# Nanobody variants against Aggregatibacter immunity protein 8

Target, immunity protein 8 from Aggregatibacter: MKGKLKLIMDSNGEIDLENYSPKSDFFCMNILLGIGLNDDNKIDYFELRICSIKWIELNEEYPIILRNTLIVKKYNYKELLKTLENYICKCEGSSWEDISLKLSRYFSWEFENYLEI

Starting nanobody, numbered sequentially along its chain: EVQLVESGGGLVQPGGSLRLSCAASGFTFSSYVMSWVRQAPGKGLEWIGRILPNGLQHYNPSLKSLVTISRDNSKNTLYLQMNSLRAEDTATYYCARASNKGVPKKIDRIEDLAYWGQGTTVTVSS

Every structure and binding outcome here is a prediction, with no experimental measurement behind it.

## Step 1: Q57->Y/R109->Q

In the binder's CDR2, Q57 forms backbone-to-backbone hydrogen bonds with target N41 and I43, while R109 in CDR3 makes a salt bridge with target E110. The edits are predicted to be harmless but bring no gain, so the starting design remains the parent sequence.

Y57 keeps the backbone bonds and rests against target N41 and K42, while Q109 has no steady partner. In the framework, W47 reaches target F111 and K64 loses target K42 and D44. These gains and losses may cancel.

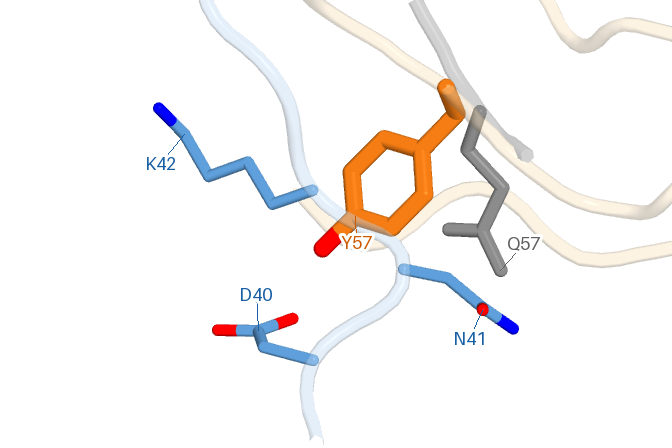
Q57->Y beside target D40, N41 and K42, with the old side chain gray, the new one orange and the target blue. Only one of the repeated predictions is pictured each time, with dashes for its possible hydrogen bonds; the text counts only contacts that most of the models share.

## Step 2: Y59->R/V103->K

Y59 in CDR2 lies against target K42, and V103 in CDR3 against target L7 and M9. Predicted affinity falls, and no reliable pose emerges. Arginine may repel K42, or lysine may suit the nonpolar patch poorly.

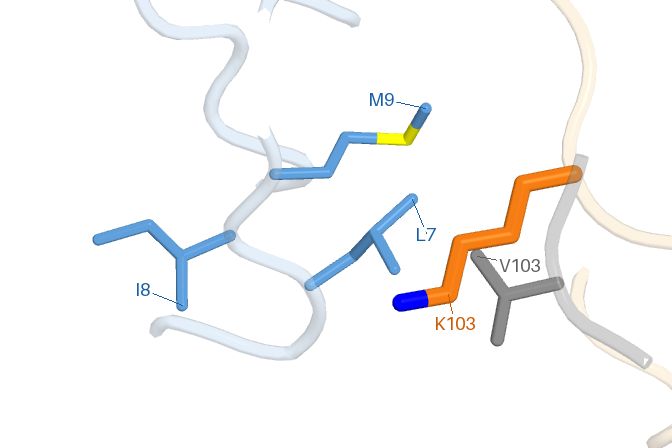
V103->K near target L7, I8 and M9.

## Step 3: Y59->E/R109->N

This pair replaces the binder's ring against target K42 and its salt bridge to target E110. The predicted effect is strongly negative, and the binder's placement becomes uncertain. Glutamate could in principle pair with K42, so tyrosine packing may matter more here than charge, though the second edit could contribute.

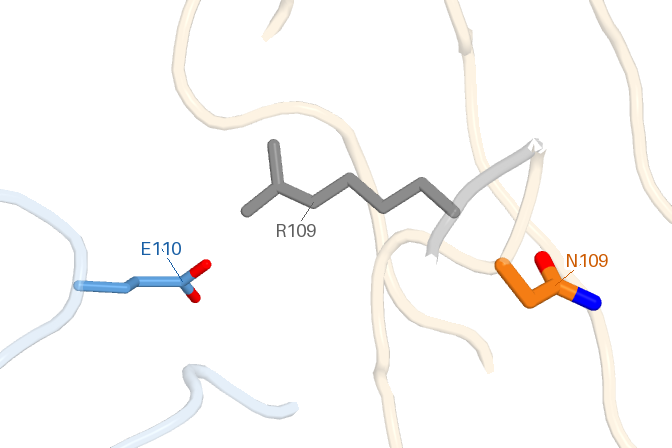
R109->N laid onto the parent's pose, beside target E110.

## Step 4: L56->N/H58->K

Both edits lie in CDR2, where L56 nestles among target K6, N41 and I43, and H58 touches target Y45 and hydrogen-bonds to E110. By the model, this variant is far less likely to bind. No dependable structure shows why, but lost nonpolar packing at 56 and a long cation at 58 are both plausible costs.

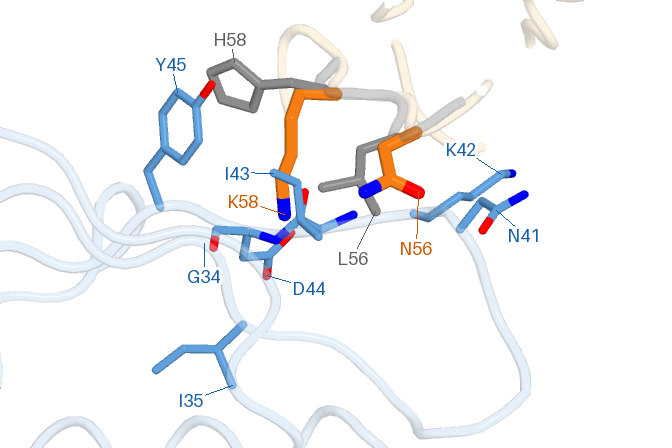
L56->N/H58->K laid onto the parent's pose, with target G34, I35 and N41 through Y45.

## Step 5: G55->K/L56->I

G55 in CDR2 only grazes target N41, next to L56 and its contacts with target K6, N41 and I43. Predicted affinity is lower, and the pose is unresolved. The loop may need glycine's backbone freedom, or isoleucine's different branching may fit poorly.

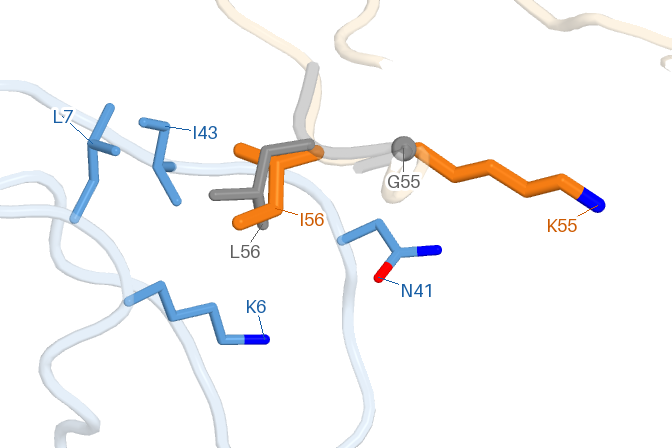
G55->K/L56->I near target K6, L7, N41 and I43.

## Step 6: Q57->E/K105->Y

Binder Q57 pairs with the backbone of target N41 and I43, and K105 in CDR3 brushes target N12 and G13. The predicted effect is positive, and this variant becomes the parent sequence.

E57 retains the backbone bonds and adds packing against target N41 and K42, while Y105 settles on target M9. An acid near lysine and a ring against methionine could each help, but neither is tested alone.

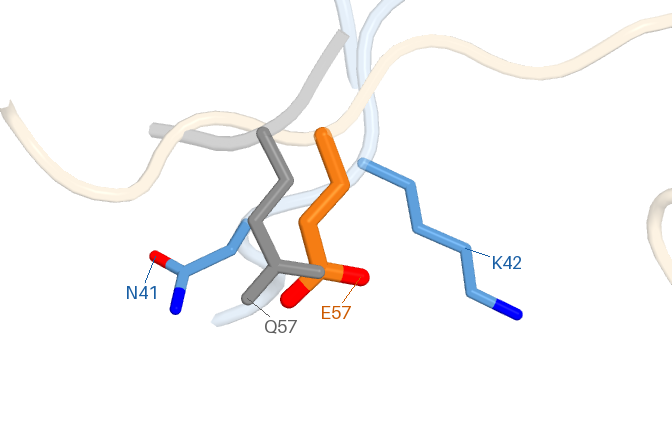
Q57->E beside target N41 and K42.

## Step 7: R50->Y/P104->T

R50 in CDR2 makes marginal contact with target Y45, and P104 in CDR3 has no consistent partner. Predicted affinity falls sharply, leaving no trustworthy pose. Such sparse contacts do not explain the loss, although proline may help shape CDR3.

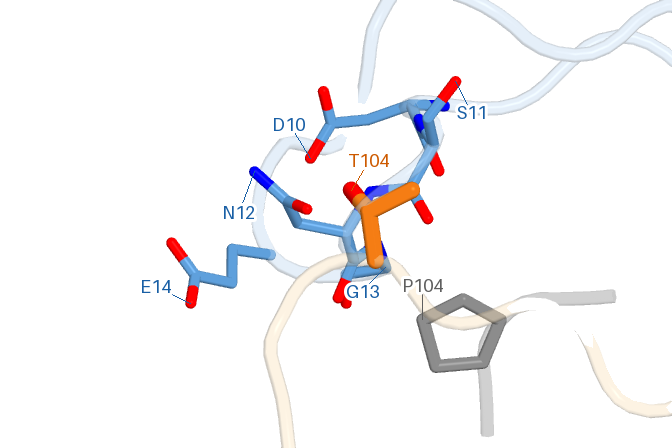
P104->T laid onto the parent's pose, near target D10 through E14.

## Step 8: H58->N/R109->P

Binder H58 now contacts target I43, Y45 and E110, with a hydrogen bond to E110, which is also the salt-bridge partner of binder R109. Predicted affinity is about level, and neither edit is carried forward.

N58 keeps the Y45 contact and E110 bond and adds a hydrogen bond to the I43 backbone. P109 merely skims target Y114, and binder K64 gains a backbone hydrogen bond with target K42. The new bonds may offset the missing salt bridge.

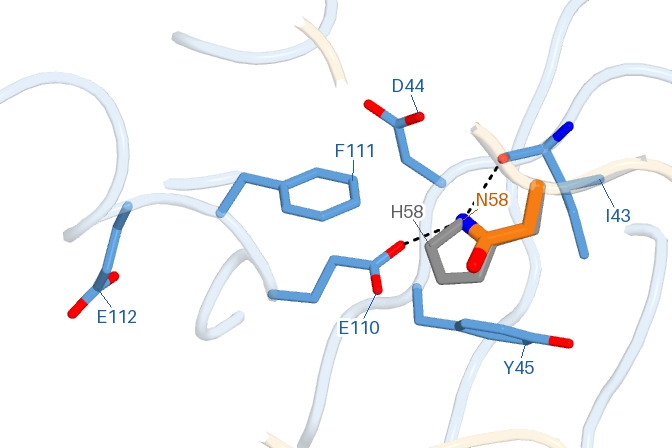
H58->N among target I43 through Y45 and E110 through E112.

## Step 9: L56->W/E57->V

Binder L56 sits against target K6, N41 and I43, while E57 supplies the backbone pairing and touches target N41 and K42. The edits are predicted to be very harmful, and the new contacts are uncertain. Tryptophan may be too bulky, and valine gives up a potentially useful charge.

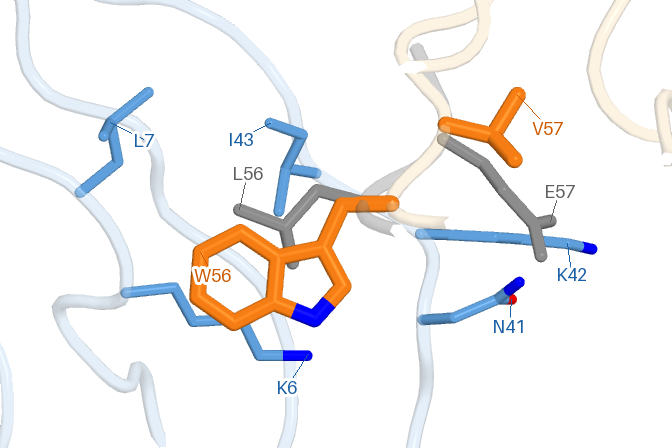
L56->W/E57->V with target K6, L7, N41, K42 and I43.

## Step 10: H58->R/R109->M

Both original binder residues engage target E110, and H58 also lies against target I43 and Y45. Predicted affinity is much lower. The model cannot place the binder reliably, but arginine may be too long for the space at 58, despite the nearby acid.

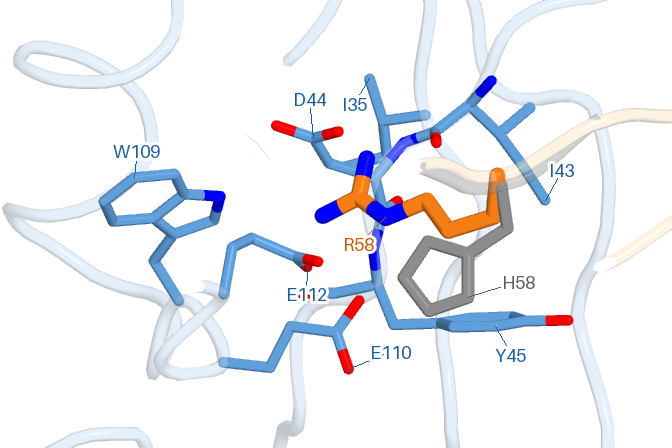
H58->R laid onto the parent's pose, with target residues including I43, D44, Y45 and E110.

## Step 11: H58->R/I107->L

Arginine again replaces the histidine facing target I43, Y45 and E110. I107 in CDR3 touches target L32 in the starting design but has no stable contact in the parent sequence. The predicted effect is strongly negative, with no settled pose. Since R109 is intact this time, the shared H58->R edit is the likelier cause.

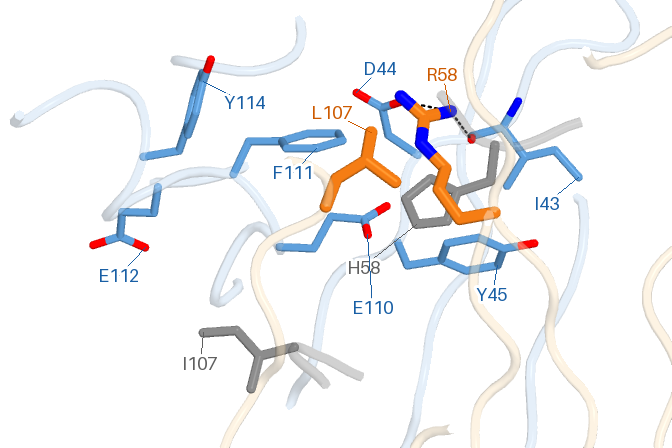
H58->R/I107->L with target I43 through Y45, E110 through E112, and Y114.

## Step 12: Y59->H/R109->E

These edits shrink the binder's ring against target K42 and reverse the charge facing target E110. The model rates binding far less likely and offers no credible pose. Histidine may pack less well than tyrosine, and the two glutamates may repel.

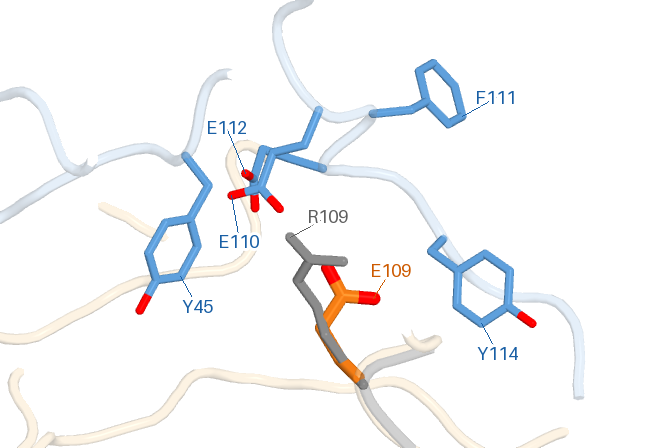
R109->E laid onto the parent's pose, near target Y45, E110 through E112, and Y114.

## Step 13: H58->N/K106->F

Binder H58 contacts target I43, Y45 and E110, while K106 in CDR3 scarcely reaches target S11. Predicted affinity rises, and both edits enter the parent sequence.

N58 again touches Y45 and bonds to E110 and the I43 backbone. Binder R109 gains a hydrogen bond to the E110 backbone, and E57 loses its packing against target K42. F106 finds no steady partner, so its role is unexplained. Compared with step 8, asparagine may benefit from having R109 in place of proline.

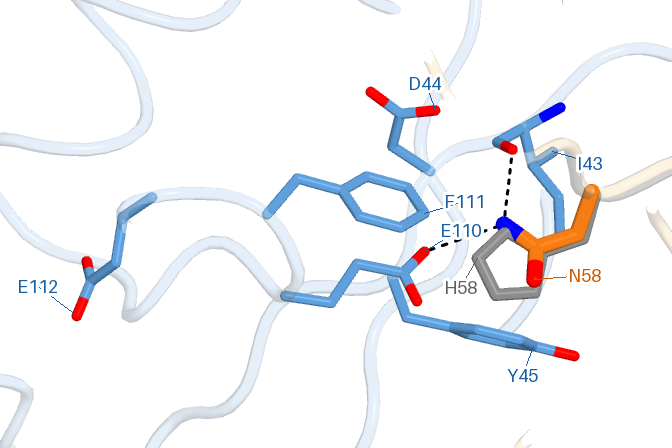
H58->N beside target I43 through Y45 and E110 through E112.

## Step 14: L56->W/R109->N

Binder L56 still meets target K6, N41 and I43. R109 now holds target E110 by salt bridge and backbone hydrogen bond, touches F111 and bonds to Y114. Replacing them is predicted to be very harmful, and the complex is poorly defined. Crowding at 56 would fit step 9, though lost arginine contacts may also count.

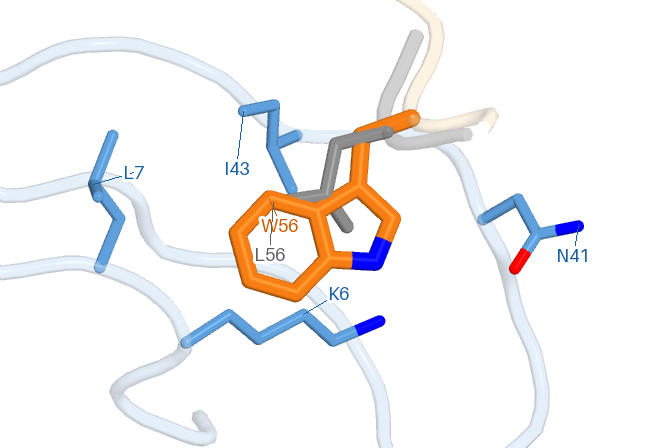
L56->W near target K6, L7, N41 and I43.

## Step 15: N58->G/R109->K

Binder N58 bonds to target I43 and E110 and rests on Y45, while R109 engages target E110, F111 and Y114. Predicted affinity is higher, making this the new parent sequence.

G58 only grazes I43, and K109 has no lasting contact. Binder E57 also loses its packing against target N41, and K64 its salt bridge with target D44. These losses do not explain the gain. Possibly, removing the side chain at 58 lets neighboring residues settle closer to the target.

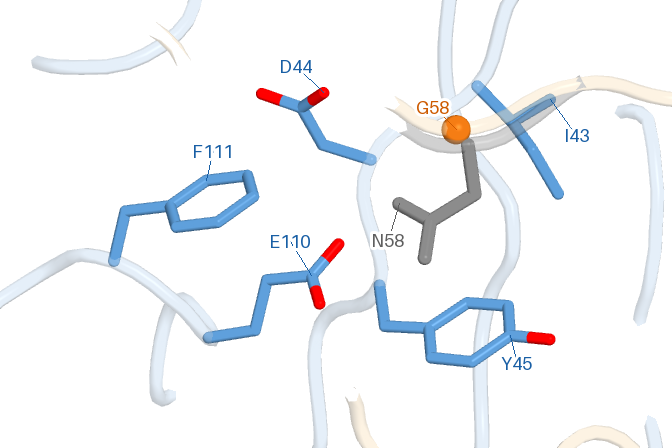
N58->G with target I43, D44, Y45, E110 and F111.

## Step 16: L52->Y/F106->R

L52 in CDR2 lightly touches target L7, I43 and Y45, and binder F106 now lies against target L32, Y45 and E47. Predicted affinity falls steeply, so the parent sequence stands.

The pose shifts. Y52 contacts L7 and hydrogen-bonds to Y45, while R106 keeps L32 and forms a salt bridge with E47. Framework P61 trades target Y114 for W109, and binder E57 and K64 gain packing on target N41 and K42, respectively. The added contacts may not repay the displacement and the lost aromatic packing.

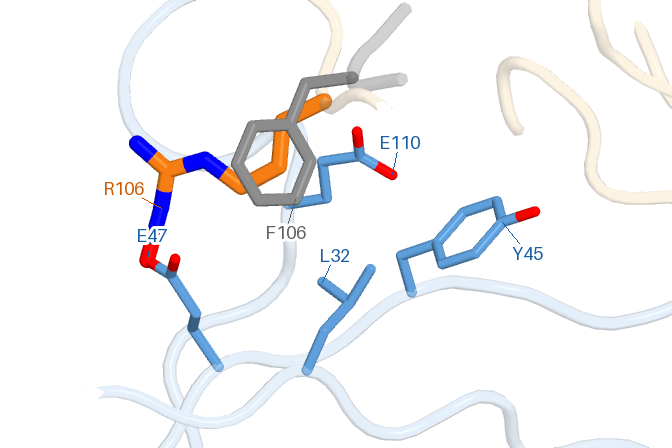
F106->R among target L32, Y45, E47 and E110.

## The retained edits: Q57->E/H58->G/K105->Y/K106->F/R109->K

The best design overall comes from step 15: EVQLVESGGGLVQPGGSLRLSCAASGFTFSSYVMSWVRQAPGKGLEWIGRILPNGLEGYNPSLKSLVTISRDNSKNTLYLQMNSLRAEDTATYYCARASNKGVPYFIDKIEDLAYWGQGTTVTVSS

Its predicted affinity is far higher than the starting design's, and its interface is modelled with confidence.

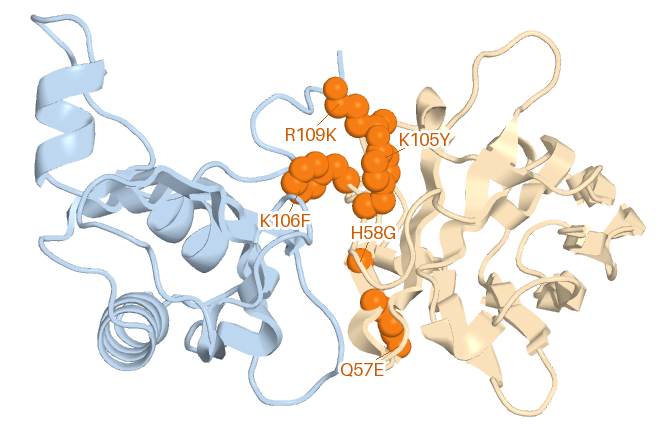
The whole complex, with the target pale blue, the binder pale orange and side chains that differ from the start as orange spheres.

## What this target wants from a binder

The predictions favor a CDR2 that pairs its backbone at 57 with target N41 and I43, flanked by leucine at 56 against K6, N41 and I43 and tyrosine at 59 against K42. Glutamate suits 57, and a small residue, glycine or asparagine, suits 58.

Around this core, binder R50 hydrogen-bonds to target Y45 and forms a salt bridge with E110. Framework W47, N60, P61 and S62 cover target F111 and Y114. In CDR3, nonpolar side chains appear preferred: V103 meets target G13, P104 meets M9 and Y45, and aromatic F106 meets L32, Y45 and E47. The salt bridge from binder position 109 appears dispensable.

The predictions disfavor long cations at 58, the tested replacements of L56 and Y59, and the pairs that remove R50 with P104 or L52 with F106. Because every step combines two edits, these preferences remain inferences, best supported at 56, 58 and 59, where several variants agree.